User: The target is a thioredoxin from Cyanobacteriota, a member of a family of small disulfide-reducing proteins.

Target sequence, possibly a single domain: MVLSVNERTFKQEVLESSTPVLVHFWAPWCGLCRLISPILIRFQAESGQNVKLVSINADESLKLANTYRLTTLPTLILFEHGQVVHRLEGFHGRDDLQKAIKKMMLSTLVTTV

Starting design, a 72-residue minibinder: GEEEEEESRWMAIWVRRKGEDRIVPHQALSWRLFLKQKEQMREYLESKGYEIARLRSIREREELDRFKRLLQ

The predicted pose of the binder on its target:
Amino acid sequence: MVLSVNERTFKQEVLESSTPVLVHFWAPWCGLCRLISPILIRFQAESGQNVKLVSINADESLKLANTYRLTTLPTLILFEHGQVVHRLEGFHGRDDLQKAIKKMMLSTLVTTV
Amino acid sequence: GEEEEEESRWMAIWVRRKGEDRIVPHQALSWRLFLKQKEQMREYLESKGYEIARLRSIREREELDRFKRLLQ
């Protein structure tokens, strides 16, 4: 399940989370972004990883988009203990997106536990 | 240069339905994101029957808040 987060809930749901949080920045005009949540949900279901999945609409959370200096969408940021530990952006299509997400999620399993 | 020149900036966008003169406020977004993604956004709007009619760079939060009130 991917939790929708905005500027009011970001600190509580992301920065103060006791589990790693994978944040997905998206927008309605971003076609490739529509693929992200299904991929993340499928991977989480198959792996059983304890990673909190969060989505943030960059058009609605403008301060967050500036804080994290977004230049392309989708942008994925992995937080651990309130710190950015991994960032993925600049995807060149579905295959690139799927490979990058899978690699990051597997790396999280290996490095965090 | 100093980092603050680039941060906390937004782009406010007005749109017009093709064939009409009236422009309406549409949304704001991060300035960096707009610059890198404006063609994708333009294509999205065109698929909905709209074109970008006006752009305004916003530097101050109060100005952004004034623009967002137009969207309500």

Where is the site?

Model: It covers the target's loop residues P28 to C30, A58 to E60 and R69 to L73, plus helical G31, L62, K63, A65 and N66. All structures and outcomes here are computational predictions, not laboratory measurements.

User: Each substitution goes into the binder's parent sequence, the best design so far. How is R61E predicted to affect affinity?

Model: It is predicted to be affinity-enhancing, so this mutant becomes the parent. In the binder's second helix, R61 only grazes the target's K63, a like charge. Glutamate packs against that lysine and forms a salt bridge, the likely source of the gain. Binder W10 also adds a hydrogen bond to the target's L62 backbone.

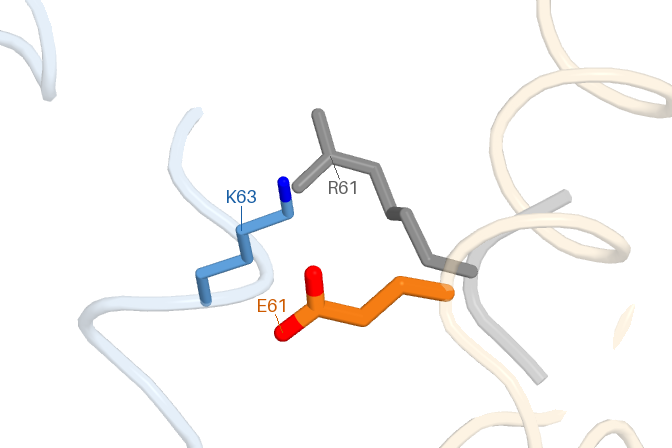
R61E beside target K63, with the old side chain gray, the new one orange and the target blue. Each close-up shows one of several predicted models, with close polar atoms joined by dashes; the description keeps to bonds found in a majority of the models.

User: What happens to predicted affinity with L33Y?

Model: It falls. L33, in the binder's first helix, nestles against target residues L70 to L73. Tyrosine keeps those contacts, reaches the target's W29 and A58, and hydrogen-bonds to its D59. However, binder L29 loses target W29, and binder W10 loses its packing on target N66, suggesting that the bulky ring unsettles the fit.

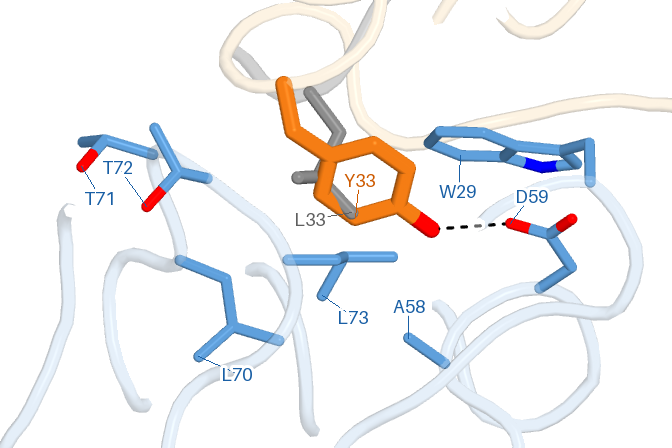
L33Y with target W29, A58, D59 and L70 to L73.

User: After Y44R, does the modelled binder hold on more or less avidly?

Model: Far less avidly, with no reliable pose predicted. Y44, in the first helix, lies against the target's P28 and W29. An aromatic ring suits those ring-shaped neighbours, and a flexible, charged arginine is probably a poor replacement.

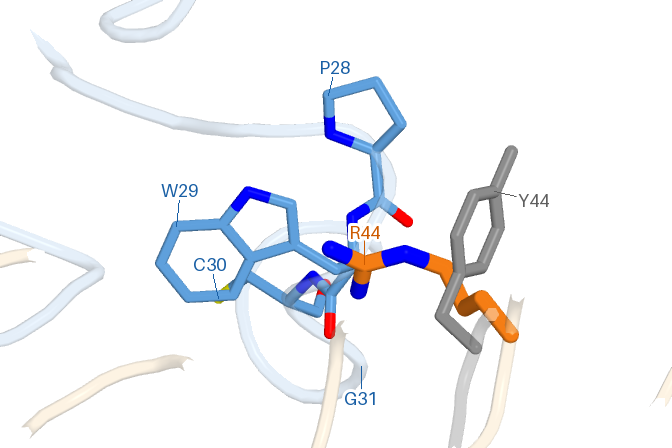
Y44R overlaid on the parent pose, with target P28 to G31.

User: Should I expect L33K to leave binding intact or change it?

Model: Expect a large change for the worse. The leucine's packing on target L70 to L73 gives way to an uncertain pose. Lysine would bring a charge into a largely nonpolar hollow, where shedding water is likely costly.

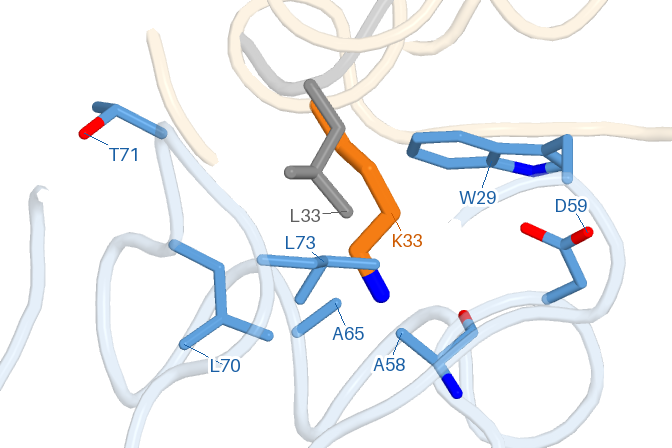
L33K overlaid on the parent pose, with target residues including W29, D59, L70 and L73.

User: Does the S30Q mutant gain or lose predicted affinity?

Model: It loses affinity in the prediction. In this parent, S30 on the binder's second strand only brushes the target's L62, A65, N66 and L70. Glutamine packs against A65 and N66, but binder R9 loses its backbone hydrogen bond to N66. The longer side chain may crowd this spot.

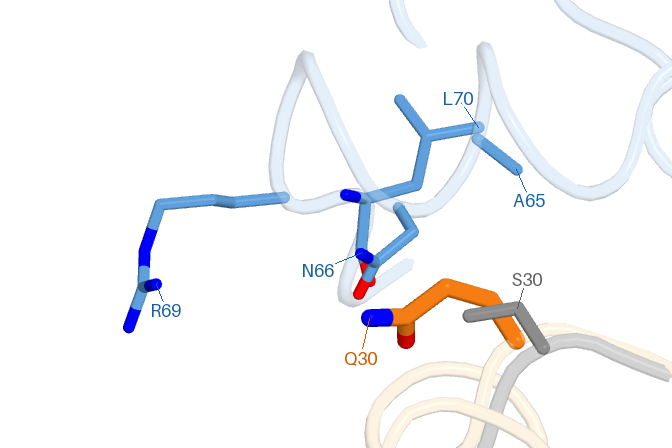
S30Q with target A65, N66, R69 and L70.

User: Is L33A predicted to be affinity-enhancing, reducing or neutral?

Model: Strongly affinity-reducing, and no dependable complex is predicted. Alanine is nonpolar but presumably too short to fill the space leucine occupies against target L70 to L73.

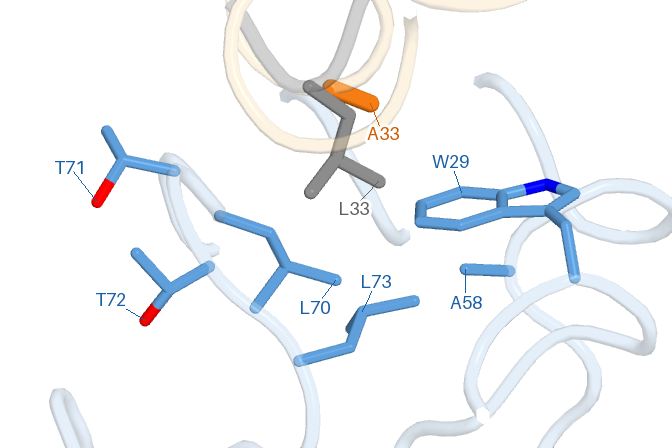
L33A overlaid on the parent pose, with target W29, A58 and L70 to L73.

User: What does Q27M do to computed affinity?

Model: It rises, and Q27M is carried forward. On the second strand, Q27 hydrogen-bonds to the target's D59, whereas methionine only skims D59 and W29. Elsewhere, binder W10 gains packing on target K63, binder A28 on target L62, and binder Q37 hydrogen-bonds to the target's L73 backbone. The benefit may come from better seating overall.

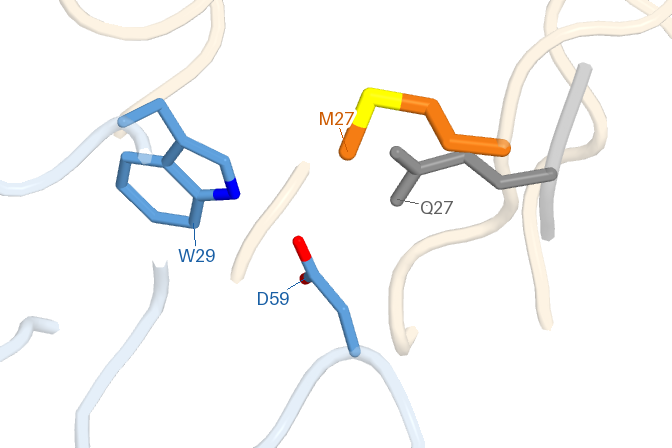
Q27M with target W29 and D59.

User: With S30N, is predicted binding more or less avid?

Model: Less avid, it seems. Binder S30 now rests against the target's A65. Asparagine trades that for a hydrogen bond to target N66, while binder A28 loses target L62. Both amides tried here fare worse than serine, which suggests that small size matters.

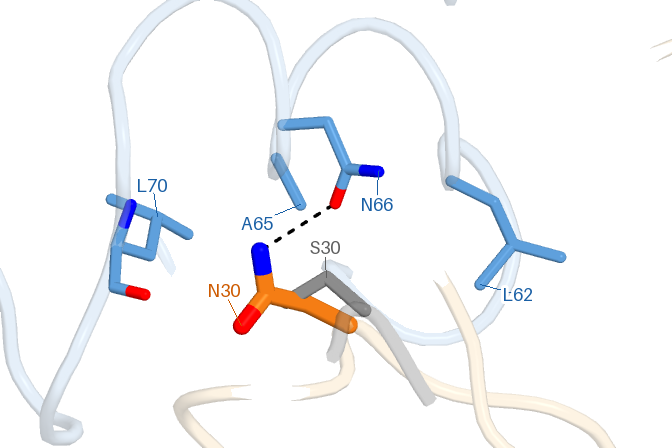
S30N with target L62, A65, N66 and L70.

User: Is E61K expected to preserve binding or alter it?

Model: The prediction is a sharp change for the worse. The salt bridge to target K63 disappears, and the new lysine makes no lasting target contact. The contacts that binder W10, A28 and Q37 gained with Q27M go too. Like the original arginine, lysine probably suffers from facing another positive charge.

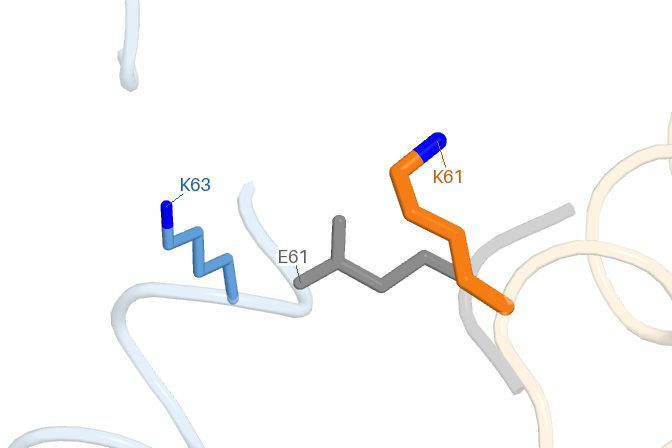
E61K with target K63.

User: Does I13V bring a predicted gain or loss?

Model: A predicted gain, so it joins the parent sequence. Neither isoleucine nor the smaller valine at this first-strand position makes steady contact with the target. Binder L33 newly packs against target W29, but the contacts do not explain how that arises.

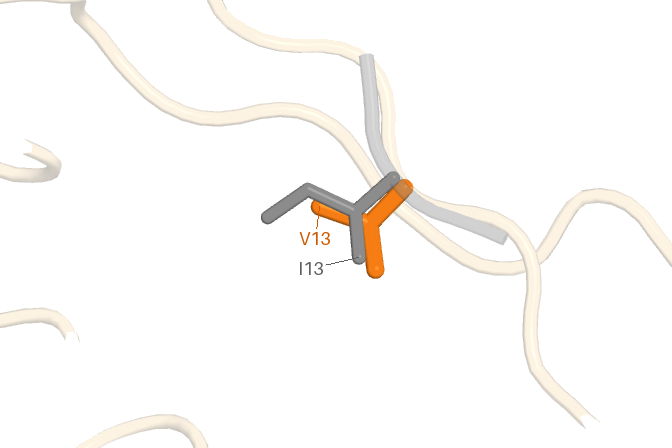
I13V, with no target residue near enough to be drawn.

User: Which predicted category does R9P fall into?

Model: Affinity-reducing, by a wide margin. R9, on the first strand, makes a backbone hydrogen bond to the target's N66. Proline still touches N66, but the bond is gone. Its missing amide hydrogen and constrained backbone are plausible causes.

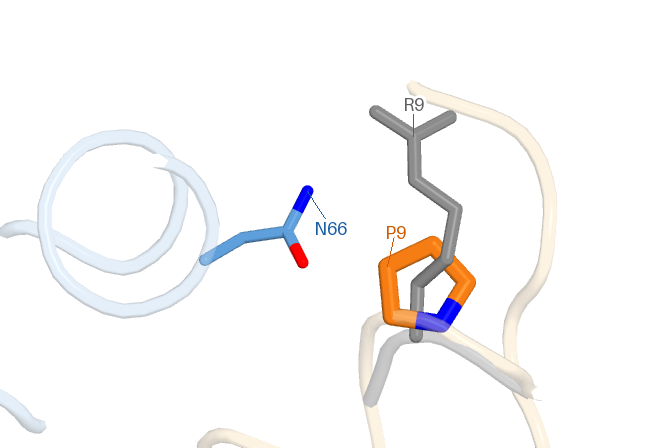
R9P with target N66.

User: What happens to modelled affinity when Q37I is introduced?

Model: It falls steeply, and the pose becomes uncertain. From the first helix, Q37 packs against the target's W29 and T72 and hydrogen-bonds to its L73 backbone. Isoleucine's side chain cannot make that bond, and its branched shape may fit poorly.

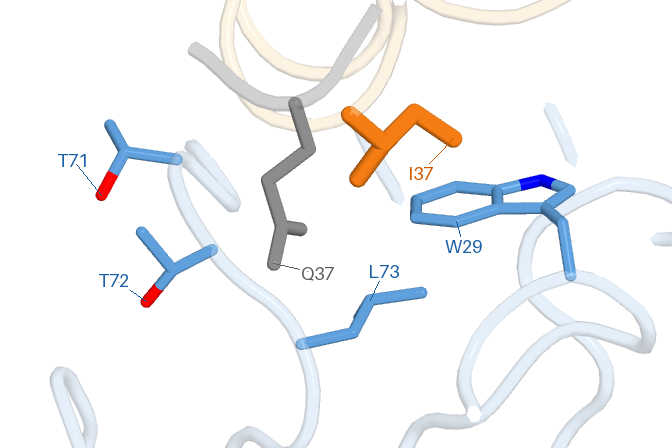
Q37I overlaid on the parent pose, with target W29 and T71 to L73.

User: Is the R9Q mutant predicted to bind more or less avidly?

Model: Apparently neither; predicted binding is about the same, and the parent keeps R9. Glutamine retains the backbone hydrogen bond to target N66 and adds another through its side chain, without evident benefit. Together with proline, this suggests that the backbone matters more here than the charge.

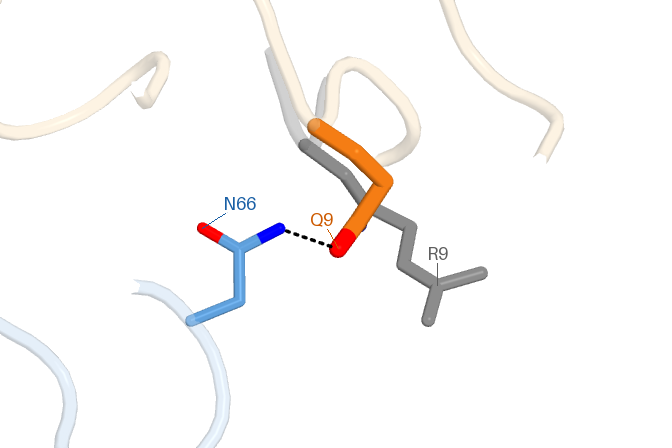
R9Q with target N66.

User: Now that the parent carries Q27M and I13V, should I expect L33A to leave binding intact or change it?

Model: Expect it to be much worse again, with no trustworthy pose. Binder L33 now touches target W29 as well as L70 to L73, and alanine probably leaves a cavity among them.

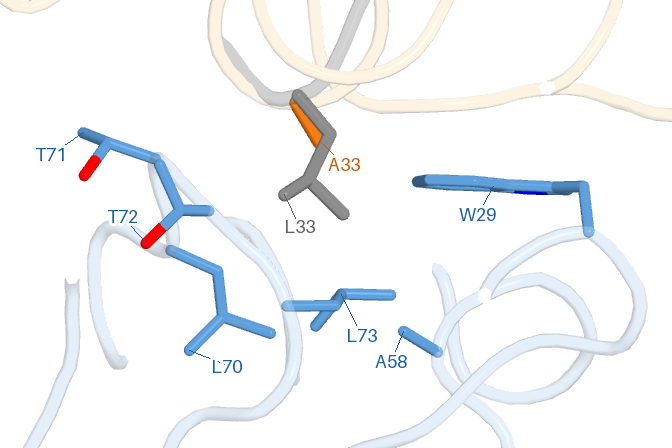
L33A overlaid on the updated parent pose, with target W29, A58 and L70 to L73.

User: Does W10F lose or gain computed affinity?

Model: It loses computed affinity. W10, on the first strand, spans the target's L62, K63 and N66 and hydrogen-bonds to the L62 backbone. Phenylalanine, smaller and lacking the ring NH, keeps only the packing on L62, which likely explains the drop. Binder A28 also loses L62, and binder D65 loses a salt bridge it has by now formed with K63.

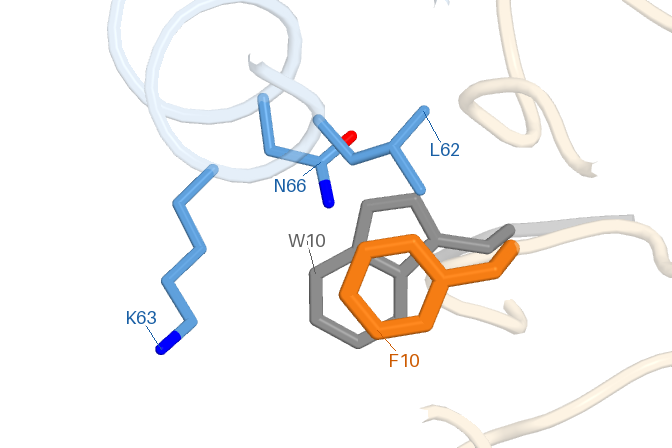
W10F with target L62, K63 and N66.

User: How would the predictions categorise K36H?

Model: As roughly affinity-neutral, so K36 stays. This first-helix lysine lies against the target's T71 and T72, while histidine touches only T71. The salt bridge from binder D65 to target K63 also lapses, so these lost contacts seem dispensable here.

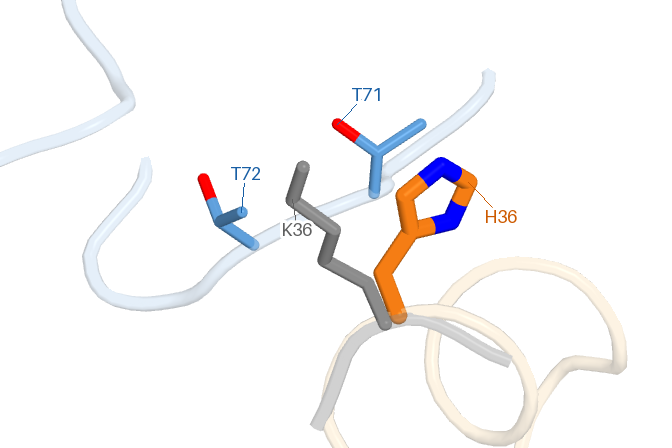
K36H with target T71 and T72.

User: What becomes of predicted affinity with A28H?

Model: It drops sharply. A28, on the second strand, sits against the target's L62. Histidine keeps that contact and hydrogen-bonds to the target's D59 backbone, but binder W10 loses its bond to L62 and its packing on K63 and N66. The added bulk probably dislodges the tryptophan.

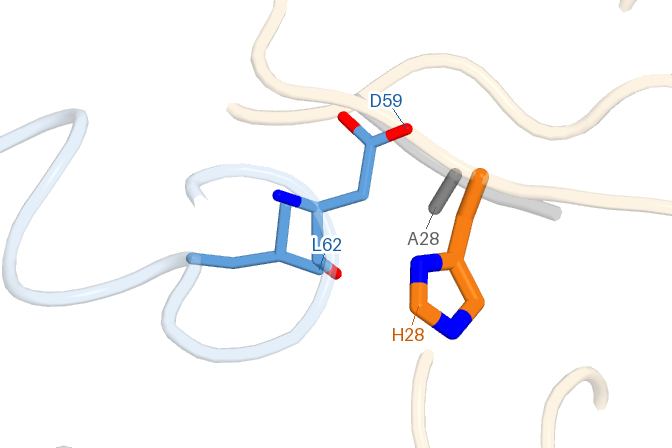
A28H with target D59 and L62.

User: After L64Y, is modelled binding more or less avid?

Model: Much less avid, it seems. Both leucine and tyrosine at this second-helix position pack against the target's L62. With tyrosine, though, binder W10 loses its bond to L62 and its contact with K63, and binder A28 loses L62. The cluster around L62 appears too tight for another ring.

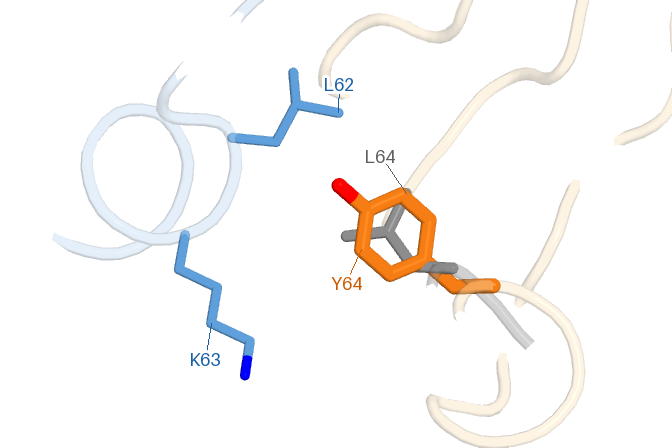
L64Y with target L62 and K63.

User: Which design comes out best, and what does this target want?

Model: The best carries R61E, Q27M and I13V. It is predicted to bind far better than the start, with a confidently modelled interface.

Final sequence: GEEEEEESRWMAVWVRRKGEDRIVPHMALSWRLFLKQKEQMREYLESKGYEIARLRSIREEEELDRFKRLLQ

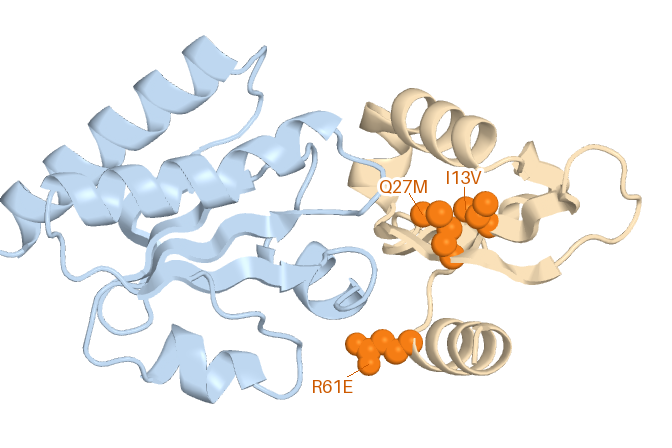
The final complex, with the target pale blue, the binder pale orange and the substituted side chains as orange spheres.

The predictions favor a first helix that fits closely against the target's W29 and L70 to L73. That calls for a medium-sized nonpolar leucine at binder position 33, a hydrogen-bonding glutamine at 37 and an aromatic tyrosine at 44, while position 36 tolerates histidine.

Around the target's L62, K63 and N66, they favor tryptophan at binder position 10, small residues at 28 and 30, leucine at 64, glutamate at 61 and a backbone free to hydrogen-bond at 9. Methionine at 27 and valine at 13 help, apparently indirectly.

They disfavor positive charge at 33, 44 and 61, proline at 9, isoleucine at 37, smaller side chains at 10 and 33, and extra bulk at 28, 30, 33 and 64, even when that bulk adds contacts of its own.